# Reading an antibody interface with a restriction endonuclease

The target is a restriction endonuclease from Streptomyces marincola, possibly a single domain of it.

Target sequence: MVVDLFDVTGNRLIECKRSVTRQSIHAAVAQLLDHRRFLAPTPLLVVLVPGRPRDDLVNLCSSLMIEVVWPDEEGGFMSSFD

Starting antibody Fv, numbered sequentially along each chain: VH: QVQLQQSGPGLVKPSGTLSLTCAVSGASVSDYAIWSWVRQSPGRGLEWIGGIAALGYIFYSPSLKSRVTMSVDQPKNQFSLHLTSVTAADTAVYYCARTDPHTSYWGQGTLVTVSS VL: DIQLTQSPSSLSVSVGDRVTITCRASQAIYNYLAWYQQKPGKAPKLLLYAASKLQSGVPSRFSGSGSGTDFTLTISSLQPEDFATYYCQHLNLPPFFGGGTKVEIK

Folding the sequences together gives this model.
């Protein structure tokens, strides 16, 4: 199940995916770029996934200035921007 | 190691077109990265002009969008900047760059002077 | 679009001084901020990313802090090689730079 989230306080648009496949990452990217057109001020873009995607998919997101976030083993989160 | 080498004329006439090319070695321009142009004049500091991202996306600074285009030449492993209708205000050092959240690589810079 | 305001625009300081440079974003950007150092005639060099993380090879006298809108770059004890201009940049599109802070010898 895909759930779109908007963090009003932090002005972040978050696209959640249940997998880290190329199809899922490409879909998240397309959805974020399409949806941000309707938001002002322009939000920070985030893909939330269950684990770290392959390096080339993380790089795809970074080239579009999209953060990738996934849970760590300790109940916190990892970020491609950290 | 990624290296960026700039080329292009350093003198452009008013109303003409500024054209610069950045040759990439140690990486491919088709790699997922943001391939950017940045310029610097004494009055404005560093100014981001635009960038070529993954999947054919290209982003331009809003203030320059009407006059700027960027392109990739994959066979030559190069990316280019074109800025039309130049004035003296476009006189600057122009840099190409590849930037990631954790690293950056920059060309050597090219002084472009817009003068009669 | 997100604007960055750096202050001060210039500093006149001596070797050994503690230097603090600030960068303010027009809206929250969390820790999505980078700091660059630029010496005359050279391209900018990345110093810090994620507001506070040092790039490889950057001396520990450089530190960064902040999240949200207010960020600082600190040089704990200025060295002769640290005279330069410093820029902040955020990661959102368009990824604008701050106006710069020139650190000069007194």
């Amino acid at each position: 199940m895909v759930v779109d989230l908007f963090d009003v306080t932090g002005n972040r648009l978050i696209e959640c995916k249940r997998s880290v496949t190329r199809q899922s990452i490409h879909a998240a990217v397309a959805q974020l770029l399409d949806h941000r057109r309707f938001l002002a001020p322009t939000p920070l873009l985030v893909v939330l996934v269950p684990g770290r995607p392959r390096d080339d998919l993380v790089n795809l997101c970074s080239s579009l200035m999209i953060e990738v976030v996934w849970p760590d083993e300790e109940g916190g989160f990892m970020s491609s921007f950290d | 190691q990624v290296q960026l080498q700039q080329s292009g004329p350093g003198l452009v006439k008013p109303s003409g077109t500024l054209s610069l090319t950045c040759a990439v070695s140690g990486a491919s321009v088709s790699d997922y990265a943001i391939w950017s142009w940045v310029r610097q004049s004494p009055g404005r500091g560093l100014e981001w002009i635009g960038g070529i991202a993954a999947l054919g996306y290209i982003f331009y600074s809003p203030s320059l969008k009407s006059r700027v285009t960027m392109s990739v030449d994959q066979p030559k492993n190069q990316f280019s900047l074109h800025l039309t209708s130049v004035t003296a205000a476009d006189t600057a050092v122009y840099y190409c760059a590849r930037t990631d959240p954790h690293t950056s690589y920059w060309g050597q810079g090219t002084l472009v002077t817009v003068s009669s | 679009d997100i604007q960055l305001t750096q202050s001060p625009s210039s500093l006149s300081v001596s070797v050994g001084d503690r230097v603090t440079i600030t960068c303010r974003a027009s809206q929250a950007i969390y820790n999505y901020l980078a700091w660059y150092q630029q010496k005359p005639g050279k391209a900018p060099k990345l110093l810090l990313y994620a507001a506070s993380k040092l790039q490889s090879g950057v001396p520990s006298r450089f530190s960064g802090s902040g999240s949200g809108t207010d960020f600082t770059l600190t040089i704990s004890s200025l060295q002769p090689e640290d005279f330069a201009t410093y820029y902040c940049q955020h990661l959102n599109l368009p990824p604008f730079f701050g106006g710069g802070t020139k650190v000069e010898i007194k």

Every structure and binding effect described here is predicted by computation rather than measured.

## The loops of both chains

What happens with heavy-chain Tyr57 to Glu, heavy-chain His102 to Arg and light-chain Leu93 to Ser? Together they are predicted to destabilize the complex greatly. In the starting design, Tyr57 (CDR-H2) lies against the target's Leu33 and Leu64, His102 (CDR-H3) hydrogen-bonds to its backbone from Ser80 to Asp82, and Leu93 (CDR-L3) meets its Met65. The mutant has no reliable pose. Making two hydrophobic contacts polar is a plausible cause, though the three effects cannot be separated.

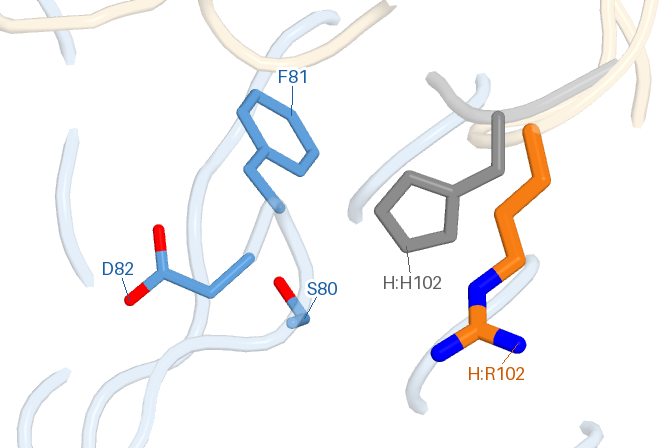
Heavy-chain His102 to Arg near the target's Ser80, Phe81 and Asp82, with the old side chain gray, the new one orange and target residues blue. The close-ups each come from a single predicted structure, whose polar contacts are dashed; the description keeps to bonds found in a majority of the models.

How does light-chain Ile29 to Lys, in CDR-L1, fare? It comes out far behind in the prediction. Ile29 only grazes the target's Leu44, which explains little, and the lysine mutant cannot be placed with confidence. This position often anchors the loop against the antibody's core, where a charge could be disruptive.

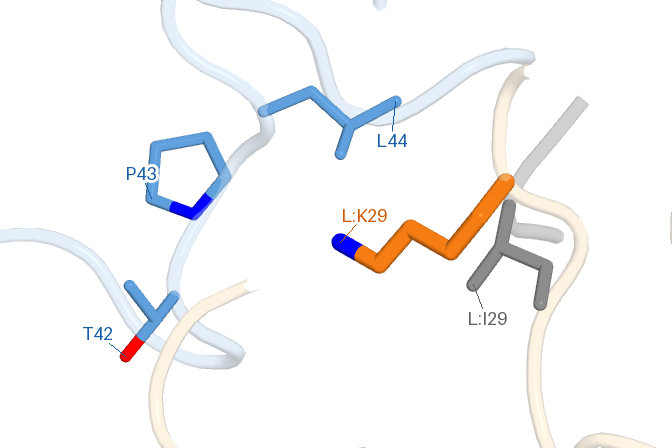
Light-chain Ile29 to Lys near the target's Thr42, Pro43 and Leu44.

What about heavy-chain Leu55 to Gly, with light-chain Tyr30 to Leu and Leu93 to His? The prediction puts this mutant far behind. Leu55 (CDR-H2) rests on the target's Leu60, while Tyr30 (CDR-L1) hydrogen-bonds to the target's Asp7 and packs against Gly10, Arg12 and Leu44. No dependable pose emerges. The mutations remove a side chain and a hydroxyl and put a polar ring beside the target's Met65, and any of these could matter.

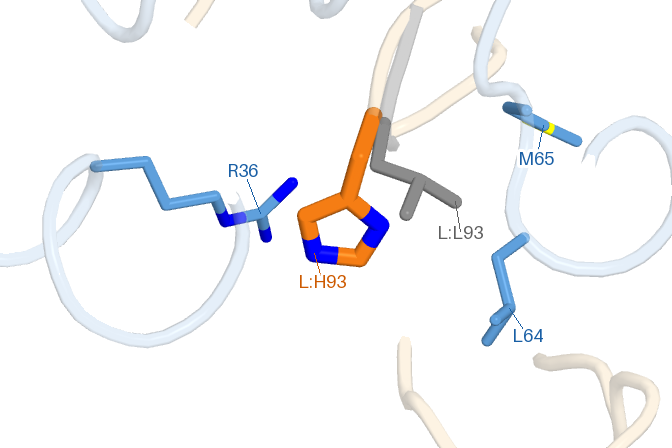
Light-chain Leu93 to His, overlaid on the earlier pose, near the target's Arg36, Leu64 and Met65.

Suppose we combine heavy-chain Tyr32 to Leu with light-chain Tyr30 to Phe and Asn92 to Ser? The set is predicted to destabilize the complex. Heavy-chain Tyr32 (CDR-H1) covers the target's helical Asp56, Asn59 and Leu60, and Asn92 (CDR-L3) hydrogen-bonds to the backbone of the target's Thr42. The new pose is uncertain, but leucine offers less surface, phenylalanine lacks the hydroxyl, and serine has a shorter reach.

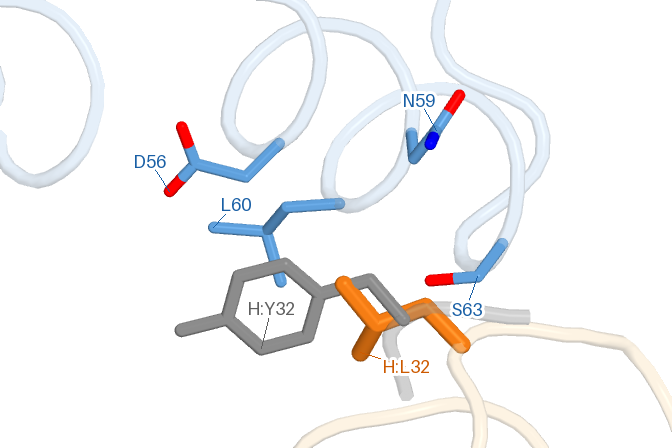
Heavy-chain Tyr32 to Leu near the target's Asp56, Asn59, Leu60 and Ser63.

And heavy-chain Leu55 to Lys by itself? This mutant falls far behind in the prediction and yields no trustworthy pose. Leucine gives the target's Leu60 a branched, nonpolar partner, which a flexible, charged lysine probably replaces poorly.

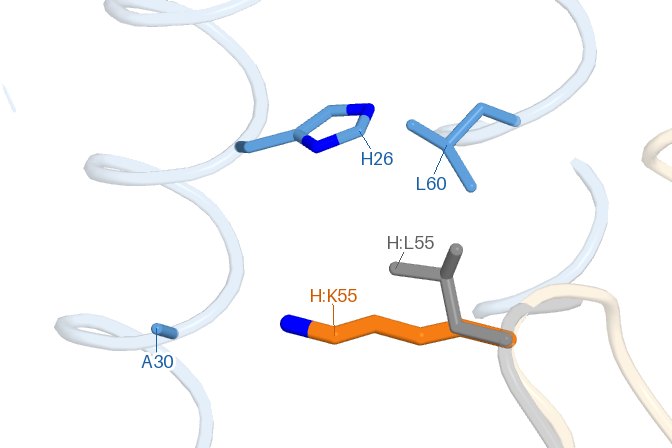
Heavy-chain Leu55 to Lys, overlaid on the earlier pose, near the target's His26, Ala30 and Leu60.

## Around the helix bearing Ser63

What does heavy-chain Ala33 to Ser do in CDR-H1? The prediction is essentially unchanged, and the starting design remains the running best. Both residues merely brush the target's Ser63, and the added hydroxyl finds no partner on the target.

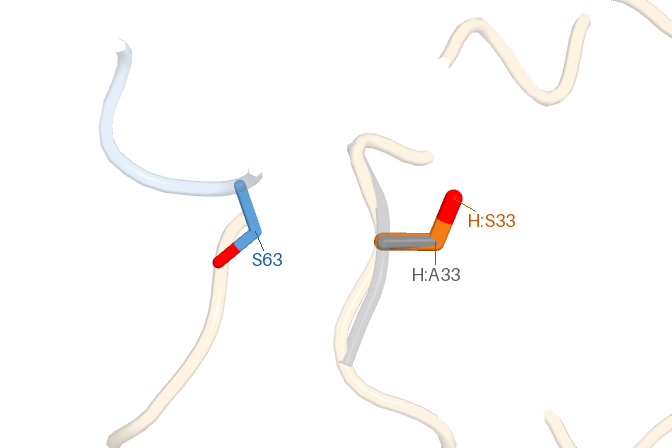
Heavy-chain Ala33 to Ser beside the target's Ser63.

How about heavy-chain Pro101 to Tyr, in CDR-H3? It comes out about level in the prediction and is not kept. Proline touches the target's Ser62 and Phe81, whereas tyrosine keeps only Phe81. Elsewhere the heavy chain loses hydrogen bonds to the target's Ser63 and Asp82 and packing on Leu64, while the light chain gains contacts with the target's Met65 and Arg36. These shifts may roughly cancel.

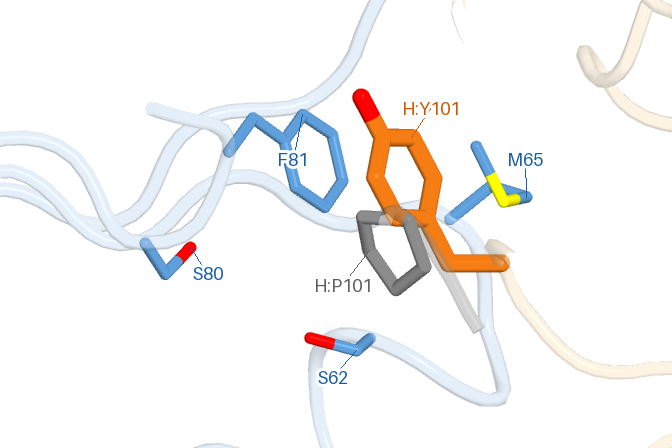
Heavy-chain Pro101 to Tyr near the target's Ser62, Met65, Ser80 and Phe81.

What follows from heavy-chain Tyr57 to His? A large destabilization of the complex is predicted. Tyrosine spans the target's Leu33 and Leu64, and with histidine no convincing pose is found. A smaller, more polar ring presumably covers these two leucines less well.

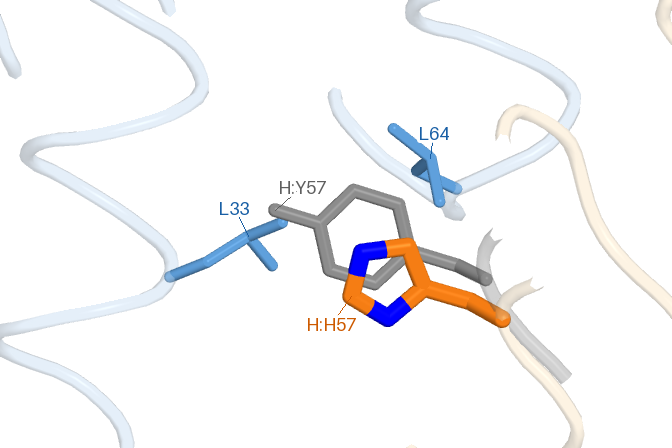
Heavy-chain Tyr57 to His near the target's Leu33 and Leu64.

Where do heavy-chain Tyr32 to Arg and Ala53 to Ser, plus light-chain Ile29 to Val, leave the design? They leave it far behind in the prediction, with an unresolved pose. Arginine might seem to suit the target's Asp56, but it gives up the ring lying on that helix. Serine adds polarity where Ala53 (CDR-H2) meets the target's Leu64, and valine shortens a possible loop anchor. The blame cannot be apportioned.

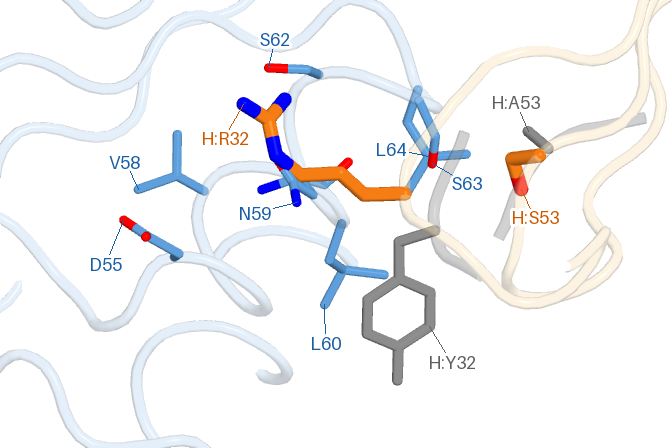
Heavy-chain Tyr32 to Arg and Ala53 to Ser, overlaid on the earlier pose, near the target's Asn59, Leu60, Ser63 and Leu64.

What is the effect of heavy-chain Ala33 to His? It is predicted to stabilize the complex, and this mutant becomes the running best. The larger side chain reaches the target's Asn59 as well as Ser63. Both touches are faint, so the contacts hardly account for the gain.

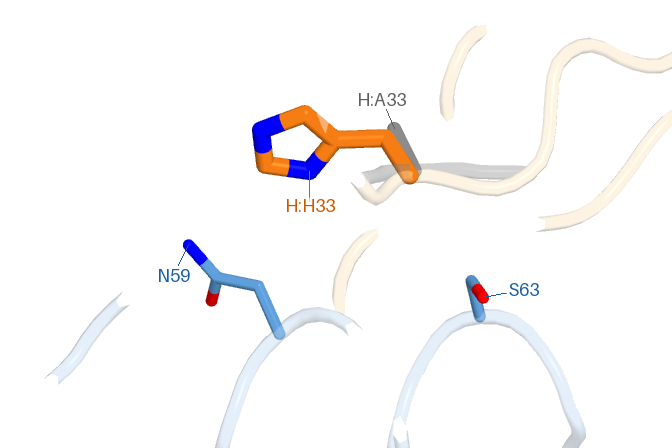
Heavy-chain Ala33 to His near the target's Asn59 and Ser63.

## The tyrosines and their neighbors

With heavy-chain His33 in place, what comes of heavy-chain Tyr32 to Phe and Tyr57 to Phe, plus light-chain Leu93 to Phe? The mutant trails the running best by a wide margin in the prediction, and its pose is unreliable. Both heavy-chain rings survive, so the missing hydroxyls may matter. Alternatively, phenylalanine may crowd the space beside the target's Met65.

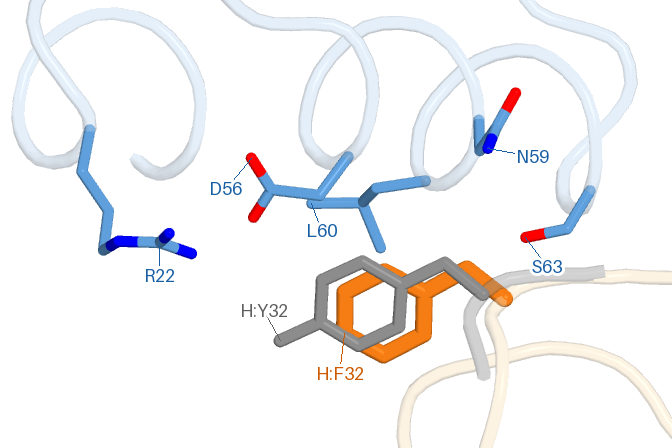
Heavy-chain Tyr32 to Phe near the target's Arg22, Asp56, Asn59 and Leu60.

How does heavy-chain Tyr57 to Ile perform alongside light-chain Tyr32 to Leu and Tyr49 to Phe? This combination comes out behind in the prediction. Ile57 keeps the target's Leu64 but misses Leu33, and nearby heavy-chain Ala53 and Ala54 lose packing. Light-chain Leu32 (CDR-L1) still touches the target's Leu44 and Phe81, but cannot make tyrosine's hydrogen bonds to Arg12 and Glu67. At framework position 49, which had no steady contact, phenylalanine just skims the target's Phe81 and Asp82, apparently too little to compensate.

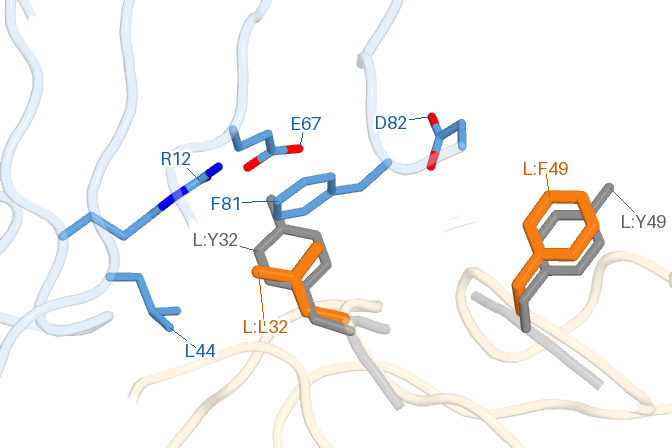
Light-chain Tyr32 to Leu and Tyr49 to Phe near the target's Arg12, Leu44, Glu67, Phe81 and Asp82.

What if heavy-chain Tyr32 to Met and Leu55 to Glu join light-chain Asn31 to Pro? The complex is predicted to be strongly destabilized, and no firm pose is available. Methionine removes a ring from the target's helix, and glutamate brings charge to the target's Leu60. Proline cannot supply the hydrogen bond from Asn31 (CDR-L1) to the target's Asp82. Each is a possible contributor.

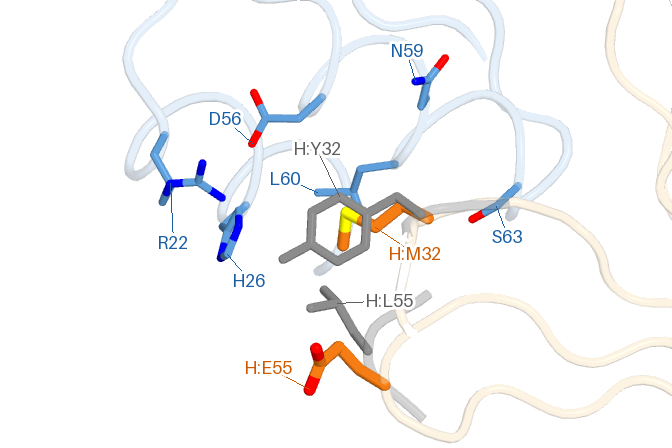
Heavy-chain Tyr32 to Met and Leu55 to Glu, overlaid on the earlier pose, near the target's Arg22, His26, Asp56 and Leu60.

And heavy-chain Tyr32 to Thr alone? It lands far behind in the prediction, without a credible pose. Threonine has a hydroxyl but is probably too short to cover the target's Asp56, Asn59 and Leu60. With no accompanying mutation, the loss can be traced to this position.

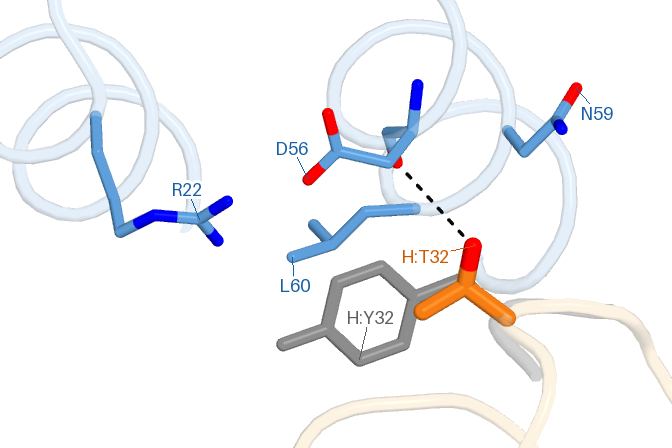
Heavy-chain Tyr32 to Thr near the target's Arg22, Asp56, Asn59 and Leu60.

## Around Met65 and Glu67

What results from heavy-chain His33 to Ala and His102 to Arg, with light-chain Tyr32 to Arg? This mutant comes out far ahead in the prediction, and all three mutations pass into the new running best.

Light-chain Arg32 keeps the packing on the target's Leu44 and Phe81. It gives up tyrosine's hydrogen bond to Arg12, but forms a salt bridge with Glu67 and hydrogen-bonds to the backbone of Leu45 and Met65. Arginine suits such a site because its long stem can pack while its charged tip donates several hydrogen bonds. Nearby, light-chain Tyr30 gains a bond to the target's Arg12, light-chain Asn92 gains one to the backbone of Pro43, and light-chain Leu91 moves from Phe81 to Met65.

Heavy-chain Arg102 retains only the bond to the backbone of the target's Asp82, and heavy-chain Ala33, the original residue, loses the faint touch on Asn59. The contacts point toward Arg32, although this mutant cannot isolate its share.

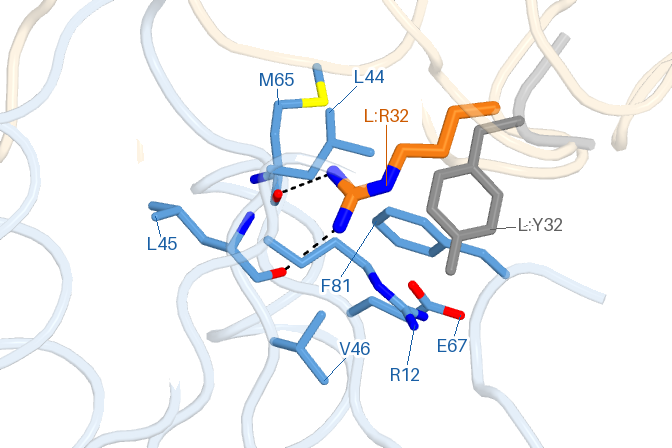
Light-chain Tyr32 to Arg near the target's Arg12, Leu44, Leu45, Met65, Glu67 and Phe81.

On this background, what does light-chain Leu93 to Ser do? The mutation is predicted to destabilize the complex. Leu93 now packs against the target's Leu64 and Met65 and makes a backbone hydrogen bond to Arg36, while serine retains only Met65. Heavy-chain Phe59 picks up the target's Met65, but light-chain Gln27, Tyr30 and Leu91 each lose a contact. This suggests that leucine's bulk helps seat the surrounding loops.

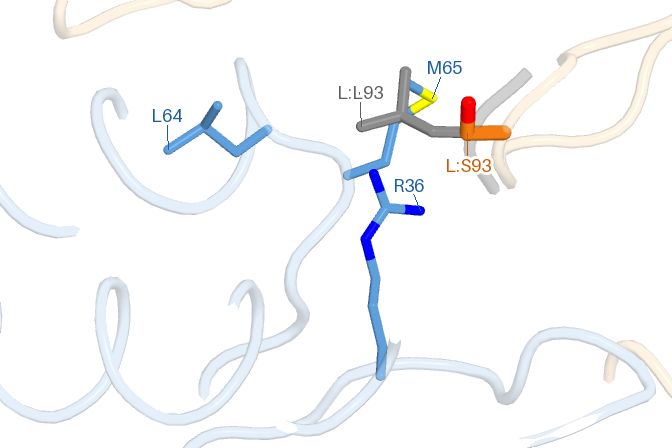
Light-chain Leu93 to Ser near the target's Arg36, Leu64 and Met65.

What about light-chain Arg32 to His? The prediction places it far behind the running best. Histidine still hydrogen-bonds to the target's Glu67 and touches Phe81, but the salt bridge, the backbone bonds and the Leu44 packing disappear. Light-chain Tyr30 also loses its bonds to the target's Asp7 and Arg12, although light-chain Leu91 regains Phe81. Being shorter and mostly neutral, histidine seems to lack the reach and charge that make arginine fit.

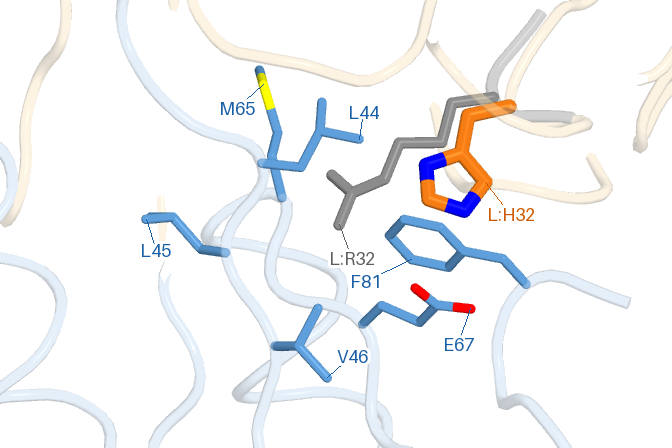
Light-chain Arg32 to His near the target's Leu44, Leu45, Met65, Glu67 and Phe81.

## The whole interface

The best design overall differs from the start by heavy-chain His102 to Arg and light-chain Tyr32 to Arg. It comes out far ahead of the start in the prediction, with a confidently modelled interface.

Final sequence: VH: QVQLQQSGPGLVKPSGTLSLTCAVSGASVSDYAIWSWVRQSPGRGLEWIGGIAALGYIFYSPSLKSRVTMSVDQPKNQFSLHLTSVTAADTAVYYCARTDPRTSYWGQGTLVTVSS VL: DIQLTQSPSSLSVSVGDRVTITCRASQAIYNRLAWYQQKPGKAPKLLLYAASKLQSGVPSRFSGSGSGTDFTLTISSLQPEDFATYYCQHLNLPPFFGGGTKVEIK

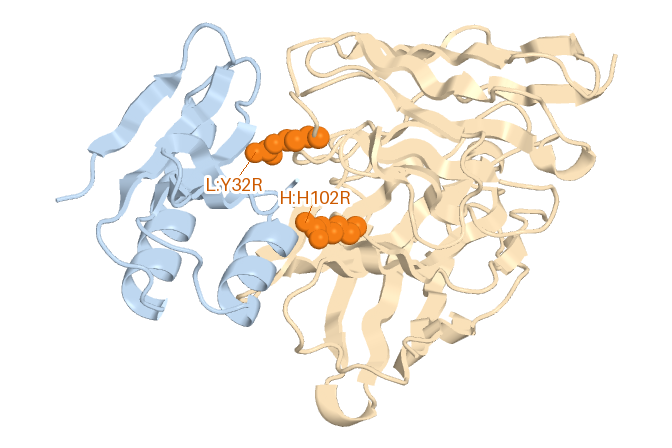
The final complex, with the target pale blue, the antibody pale orange and side chains that differ from the start shown as orange spheres.

What does this target want from a binder? At light-chain position 32, the predictions favor a long, positively charged side chain that reaches the target's Glu67 and the neighboring backbone. They also favor broad or hydrophobic cover for the target's helices: heavy-chain Tyr32 over Asp56, Asn59 and Leu60, with a hydrogen bond to Arg22; heavy-chain Leu55 on Leu60; heavy-chain Tyr57 across Leu33 and Leu64; and light-chain Leu93 on Leu64 and Met65.

Light-chain Tyr30, Asn31 and Asn92 and heavy-chain Arg102 add hydrogen bonds in the model, though none of these positions was tested alone. Heavy-chain positions 33 and 101 appear more tolerant. The predictions argue against shrinking heavy-chain Tyr32 or light-chain Leu93, putting histidine at heavy-chain position 57 or light-chain position 32, and placing lysine at heavy-chain position 55 or light-chain position 29.